Side-chain changes in a minibinder for anthranilate synthase component II

The target is bacterial aminodeoxychorismate/anthranilate synthase component II: MSSAKPRVVMADNRDSFTYNIVQLLAELGADITVLRSDRASADDVAAVEADLICISPGPGAPVSAGCSLDVIRELAGHTPIFGVCLGLQCIGEVFGGAIVRAPVPMHGKVSHINHEGAGCLAGLPDDFRAVRYHSLVIDYPNVPDELEVTATTDDSTLIMAARHRTLAIEGVQFHPLSIMSQHGAQLFRNVLENAAAVIKEPAT

The starting design is a 73-residue minibinder: MSETEIRFARFKRIAGELIARVRQLYLYYAKNGTTPEEKAKVERLKRRLENLLANFEKFSAENEAQLAAEAAQ

Predicted starting complex, target first:
Amino acid sequence: MSSAKPRVVMADNRDSFTYNIVQLLAELGADITVLRSDRASADDVAAVEADLICISPGPGAPVSAGCSLDVIRELAGHTPIFGVCLGLQCIGEVFGGAIVRAPVPMHGKVSHINHEGAGCLAGLPDDFRAVRYHSLVIDYPNVPDELEVTATTDDSTLIMAARHRTLAIEGVQFHPLSIMSQHGAQLFRNVLENAAAVIKEPAT
Amino acid sequence: MSETEIRFARFKRIAGELIARVRQLYLYYAKNGTTPEEKAKVERLKRRLENLLANFEKFSAENEAQLAAEAAQ
């Protein structure tokens, strides 16, 4: 019976919140390798042979997210992928969506997140508070066909989570581990558990 | 199809799926919910469904207007 720690590779887009995610994943029992997205290639990420790839928050837009787009393009379907903020936007970009300016940019404000318990949101209250730090968003007219919307703001105008319909690829727009965000630890526990389930029952 | 028509078709499919999922949950809990927590969930689902429908109507109107403008060119 394997008791091996889940192996996680973090593609770090030079965001201060990356450390918080890495620290929590370690507390949850994961073995984490951090690679700077502006210094590593998708091949470097693949070489870690991780059970989960995380794509961190970061400044700017997907075009400036280093290897993040190549990681998704090359490793989707091979290794589970989870994106946070910029990371979700990179997922949207790879699958043919467009990333547009949000109507109101958010700089650390709390929003209500509404969802029906899909993916990393399983078991979380159907309305919870989370902090947002973004000027860009995937909007409904720009959701790729391959993705399904798994959470929105409570007014339903902005997408806050999405996942691939068949591949183990998911992300959230909000910052789950900001001090005013609720349920971040459980969210990342779900991410790790979902990744582990894929390894035992690989997607086809 | 024009780019506007493709984006509108995508929007309708994505938004429609979410609306249908929330409507099913709303109807289930509206019929079967008995505890205070379940009754509060019914009210949250109702508000969520109303907001999803309002957003759908807004985007639908905007896309219809865009298509009309493109046809007039």

The site is a patch of strands and loops. It has a nonpolar region formed by target Tyr140, Pro141, Val143 and Val149, several acidic residues including Glu116, Asp126 and Asp145, and the basic Arg165. Helix 1 of the binder crosses the nonpolar region, while helix 2 runs from target Asp126 past Asn114 and Thr152 to the loop containing Ser156. Every residue numbered above 100 here belongs to the target, and all others belong to the binder.

All structures and changes in binding described here are computed predictions, not laboratory observations. Each step mutates the reference, meaning the best design so far, and is compared with it.

1. I14L/R44M/L52P comes out far behind the starting design in the prediction. In the reference, binder Ile14 rests against target Tyr140, Val143 and Val149, Arg44 forms a salt bridge with Asp126, and Leu52 lies against Ser156. The variant cannot be placed reliably on the target, so its contacts are unknown. Proline lacks a backbone NH and may disrupt helix 2, but the lost charge at 44 or the altered branching at 14 could also matter.

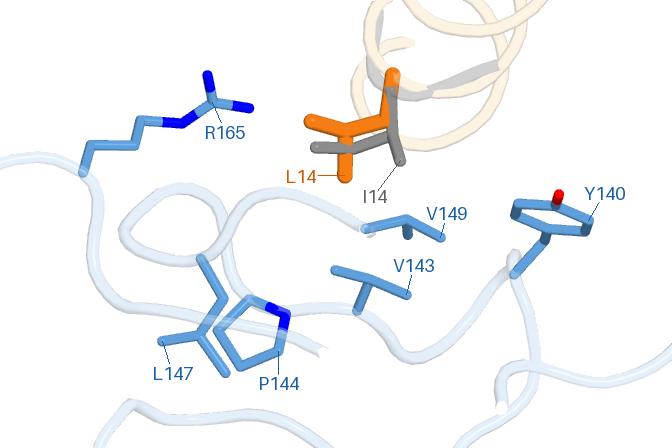
I14L is overlaid on the reference pose near target Tyr140, Val143 and Val149, with the old side chain gray, the new one orange and target residues blue. Each close-up shows one of several predicted models, with close polar atoms joined by dashes; the text follows the consensus of the predictions, so the two can differ.

2. E17W/N51S/N55Y gives a large predicted loss, with no dependable binding geometry. Binder Glu17 ordinarily pairs with target Arg165, while Asn51 and Asn55 hydrogen-bond to the backbone of Asp154 and Ser156, respectively. Tryptophan cannot supply the negative charge, serine has less reach than asparagine, and tyrosine needs much more room. Any of these could contribute.

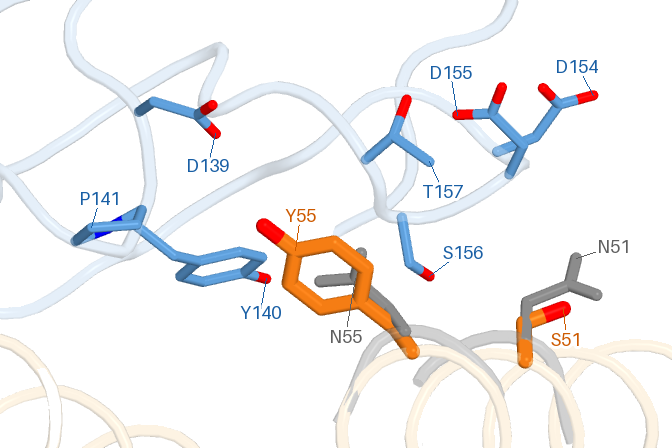
N55Y and N51S are overlaid on the reference pose beside target Asp154, Asp155, Ser156 and Thr157.

3. L18K is predicted to impair binding severely. Binder Leu18, on helix 1, only grazes target Glu116, Tyr140, Val149 and Thr152, yet with lysine there the model finds no convincing complex. A likely reason is the cost of stripping water from a charged group beside the nonpolar Tyr140 and Val149. Light contact does not mean that a position is free to vary.

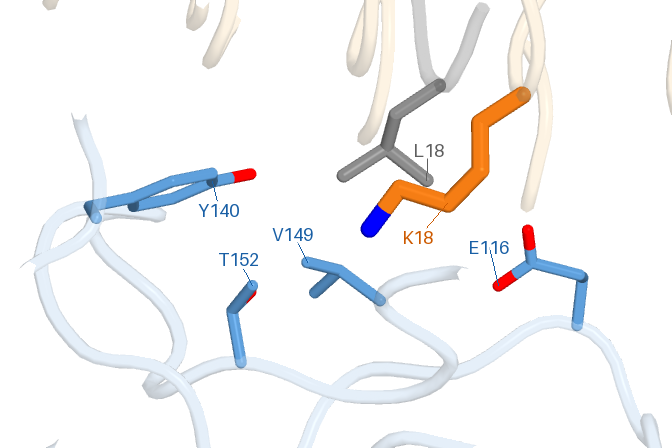
L18K is shown among target Glu116, Tyr140, Val149 and Thr152.

4. L18F also underperforms greatly in silico, and its placement is uncertain. Phenylalanine keeps the nonpolar character of leucine, so hydrophobicity alone is not enough here. Together with the lysine result, this suggests that the space beside target Tyr140 and Val149 suits a medium-sized aliphatic group and cannot easily take a rigid ring.

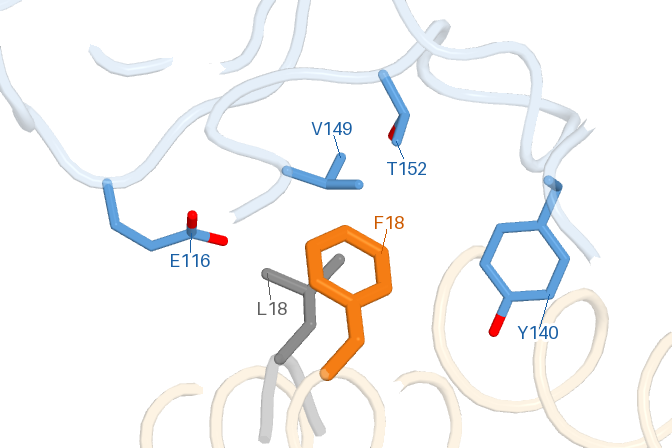
L18F is shown with target Glu116, Tyr140, Val149 and Thr152.

5. R47Q/R48K/L52F is far inferior by the score. Binder Arg47 has no persistent partner on the target, but Arg48 lies against Asn114, forms a salt bridge with Glu116 and hydrogen-bonds to Thr152. Lysine may be unable to serve all these partners, and phenylalanine at 52 may crowd target Ser156. With no trustworthy structure for the variant, both remain inferences.

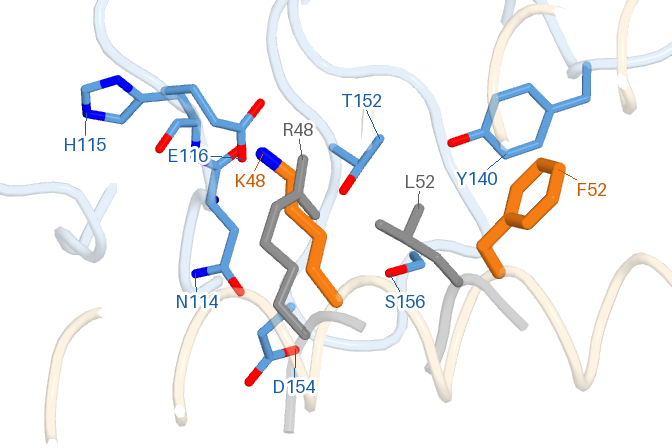
R48K and L52F are overlaid on the reference pose near target Asn114, Glu116, Thr152 and Ser156.

6. For R7D/R10D/E17W, the predicted loss is large. Binder Arg7 only brushes target Pro141 and Asn142, whereas Arg10 bonds to the Val143 backbone and pairs with Asp145. The new aspartates would bring negative charge toward an already acidic loop, and Trp17 gives up the salt bridge to target Arg165. The modelled complex is too uncertain to distinguish these effects.

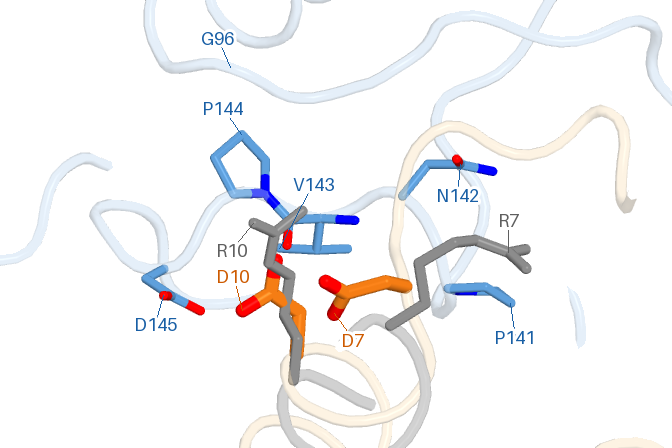
R10D and R7D are overlaid on the reference pose along the target loop from Pro141 to Asp145.

7. R10G/F11R/E17T falls well behind in the prediction and has no settled position on the target. Glycine removes the side chain that reaches target Val143 and Asp145, and it tends to loosen helices. Arginine puts a charge where binder Phe11 meets the ring of target Tyr140, and threonine cannot replace the ion pair with Arg165. The damage may be spread along helix 1.

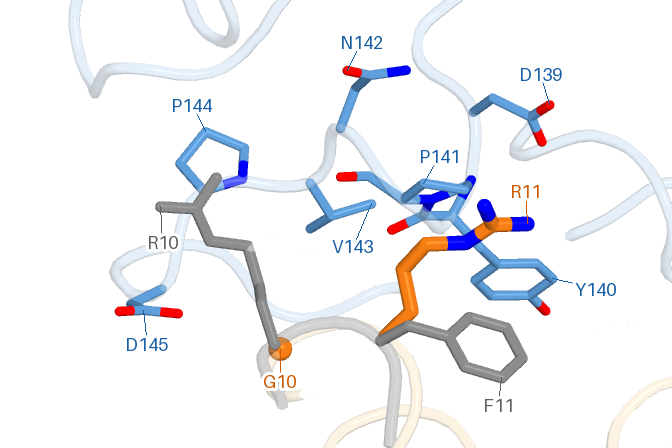
R10G and F11R are overlaid on the reference pose near target Tyr140, Val143 and Asp145.

8. E17R/L25R/K41Y underperforms by a wide margin in silico. In the reference, binder Glu17 pairs with target Arg165, Leu25 leans on Glu116, and Lys41 pairs with Asp126. The mutations reverse the first charge, make the nonpolar leucine cationic and neutralize position 41. Arg25 might in principle pair with Glu116, but no reliable structure supports that idea.

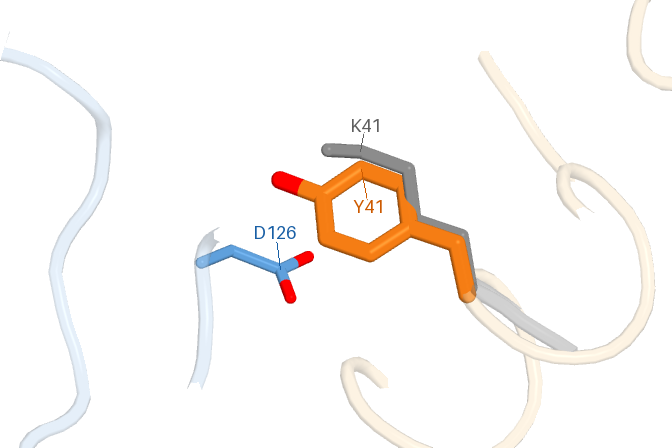
K41Y is overlaid on the reference pose next to target Asp126.

9. E17R alone brings a large predicted loss and leaves the binding mode unresolved. The binder now presents a positive side chain to target Arg165, so an attraction probably becomes a repulsion. This mutation would suffice to explain step 8. It also fits the losses of the variants carrying tryptophan or threonine at 17, although those contain other mutations.

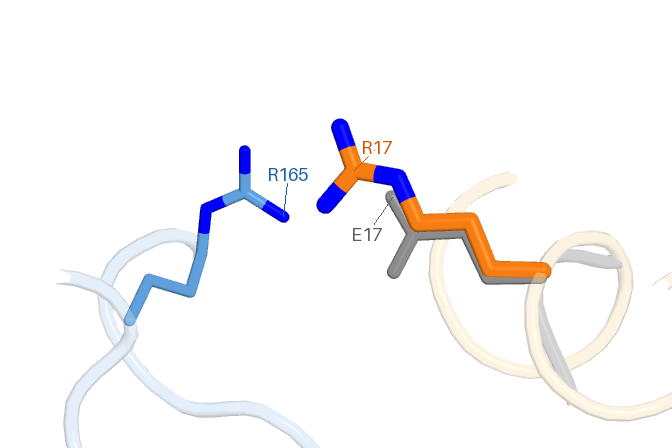
E17R is shown opposite target Arg165.

10. F11Y/L18E/R48Y is predicted to impair binding greatly, and no credible complex emerges. Tyr11 adds a hydroxyl at the contact with target Tyr140, Glu18 places an acid near both Val149 and the acidic Glu116, and Tyr48 cannot keep the salt bridge to Glu116. The changes in charge look the most disruptive chemically, but this step isolates none of the mutations.

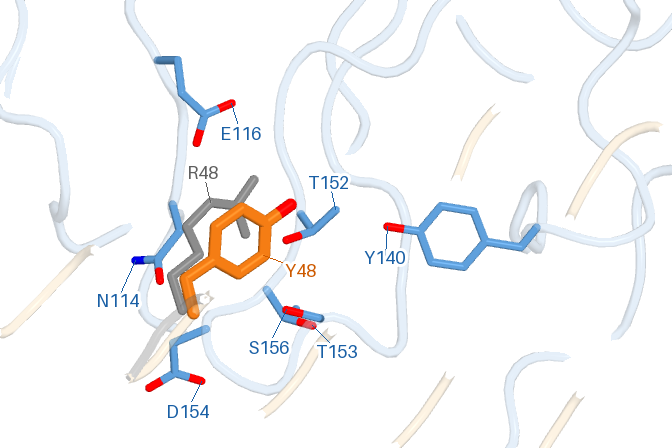
R48Y is overlaid on the reference pose among target Asn114, Glu116 and Thr152.

11. R7K comes out about level with the reference in the prediction. Where binder Arg7 only skims target Pro141 and Asn142, lysine settles against both and forms a salt bridge with Asp139. The added contacts bring no clear benefit, perhaps because an ion pair at the edge of an interface competes with water. The mutation is not kept.

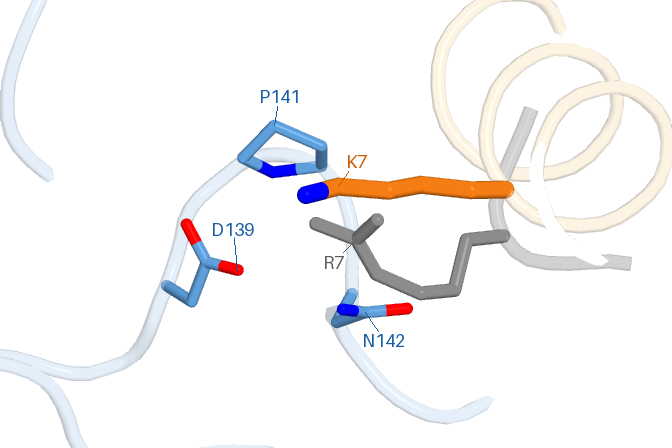
R7K is shown beside target Asp139, Pro141 and Asn142.

12. By the score, R48K/N51L/L52Q is far inferior. Besides altering the binder residue that links target Asn114, Glu116 and Thr152, it removes the Asn51 amide that bonds to the Asp154 backbone and makes the side chain facing Ser156 polar. Helix 2 plausibly loses its fit, though the variant's own contacts cannot be assigned.

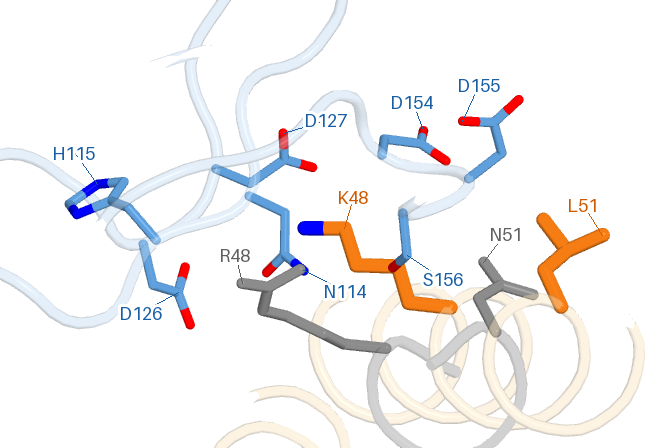
R48K and N51L are shown with target Asn114, Asp154, Asp155 and Ser156.

13. R48H produces a large predicted loss, without a well-defined complex. Histidine is shorter than arginine and mostly uncharged at neutral pH, so it probably cannot maintain the salt bridge to target Glu116 while also reaching Thr152. The starting design is still the reference.

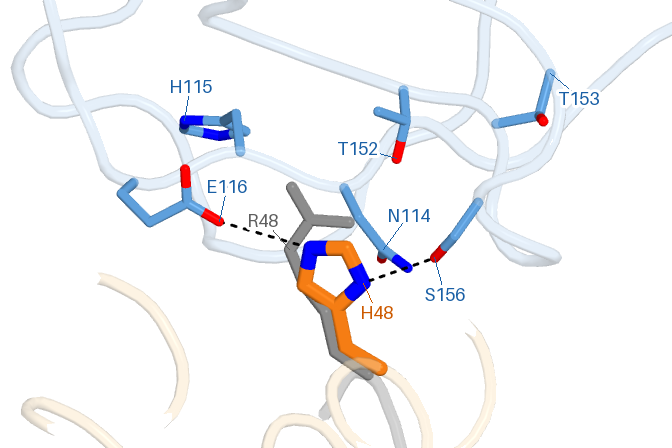
R48H is shown near target Asn114, Glu116 and Thr152.

14. I6K/R13Y/R21E comes out ahead in the prediction and becomes the reference. Binder position 6 makes no lasting target contact before or after. Tyr13 gives up the salt bridge and backbone hydrogen bond to target Asp145, retaining only a faint touch, but it also removes a positive charge near Arg165. Glu21 loses the arginine's links to target Glu116 and the Val149 backbone. Elsewhere, binder Ala15 now meets target Tyr140, which may reflect a small shift of helix 1. The contacts do not readily explain the gain, and no single mutation can be credited.

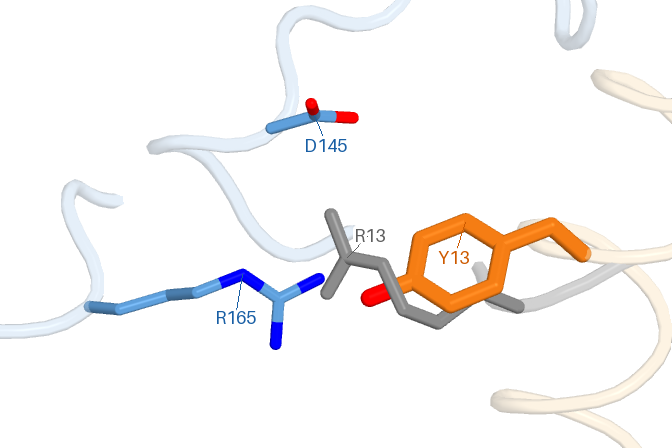
R13Y is shown with target Asp145 and Arg165.

15. Y13R outperforms the new reference in silico and is carried forward. The restored binder arginine lies against target Asp145 and pairs with it again, which apparently outweighs its closeness to Arg165. Meanwhile, binder Arg10 loses its own salt bridge to Asp145 and its bond to the Val143 backbone. The reversal implies that the gain in step 14 comes from I6K, R21E or both, in spite of the tyrosine.

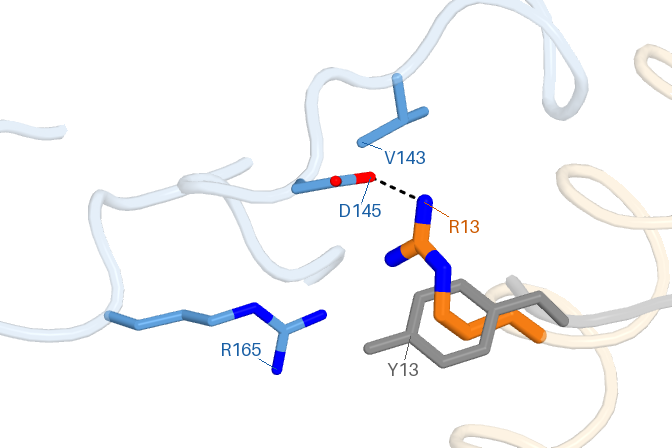
Y13R is shown near target Val143, Asp145 and Arg165.

16. R10N is predicted to improve binding and joins the reference. Before the mutation, binder Arg10 touches target Pro141 and hydrogen-bonds to its backbone. Asparagine keeps these contacts and adds bonds to the backbone of Tyr140 and Val143. Its short amide can both donate and accept hydrogen bonds, which seems to suit this loop while Arg13 serves Asp145. The gain comes even though binder Glu21 now sits near the like charge of target Glu116.

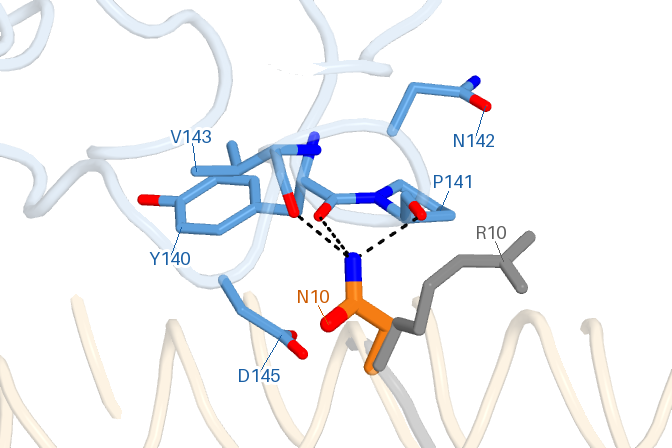
R10N is shown against target Tyr140, Pro141, Asn142 and Val143.

17. R48K lands far behind in the prediction and is discarded. Although the charge is unchanged, the model can no longer position the binder with confidence. The likely explanation is that arginine's longer reach and broad, flat guanidinium group let it engage target Asn114, Glu116 and Thr152 together, which neither lysine nor histidine can match. This mutation may also account for much of the loss in steps 5 and 12.

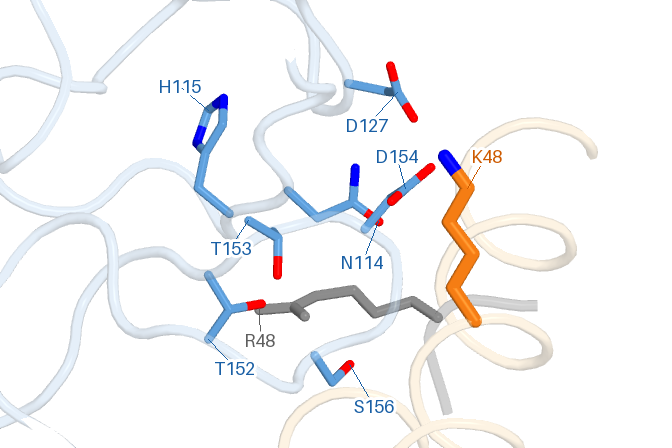
R48K is overlaid on the reference pose near target Asn114, His115 and Thr152.

The best design is that of step 16, which carries I6K/R10N/R21E and is far ahead of the start in the prediction: MSETEKRFANFKRIAGELIAEVRQLYLYYAKNGTTPEEKAKVERLKRRLENLLANFEKFSAENEAQLAAEAAQ

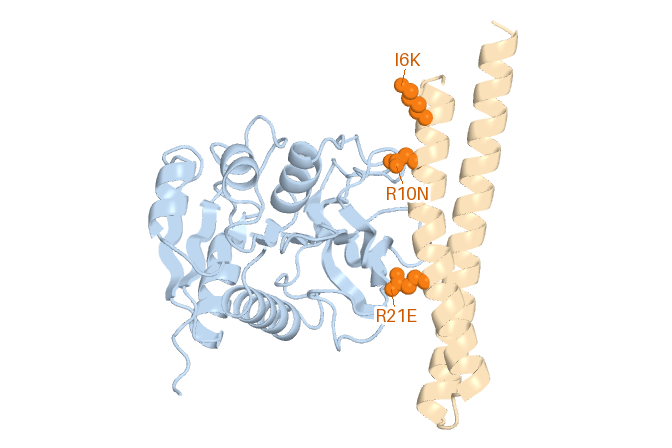
The whole final complex is shown with the target pale blue, the binder pale orange and the side chains that differ from the start as orange spheres.

On helix 1, the predictions favor a nonpolar face in which binder Phe11, Ile14, Ala15 and Leu18 cover target Tyr140 and its neighbors Val143 and Val149. Position 18 appears to need moderate size as well as hydrophobicity. Around this face, they favor a short amide at 10 for the target loop backbone, arginine at 13 for Asp145 and an acid at 17 for Arg165. Position 7 accepts either arginine or lysine. Lys6 and Glu21 are supported only as a pair, for reasons the contacts leave unclear.

On helix 2, the clearest predicted preference is for arginine at 48, facing target Asn114, Glu116 and Thr152. The best design also keeps Lys41 and Arg44 at target Asp126, and Asn51, Leu52 and Asn55 along the loop from Asp154 to Thr157, although these positions are only ever mutated in combination. The predictions argue most directly against lysine or phenylalanine at 18, a positive charge at 17, and replacing Arg48 even with a residue of the same charge.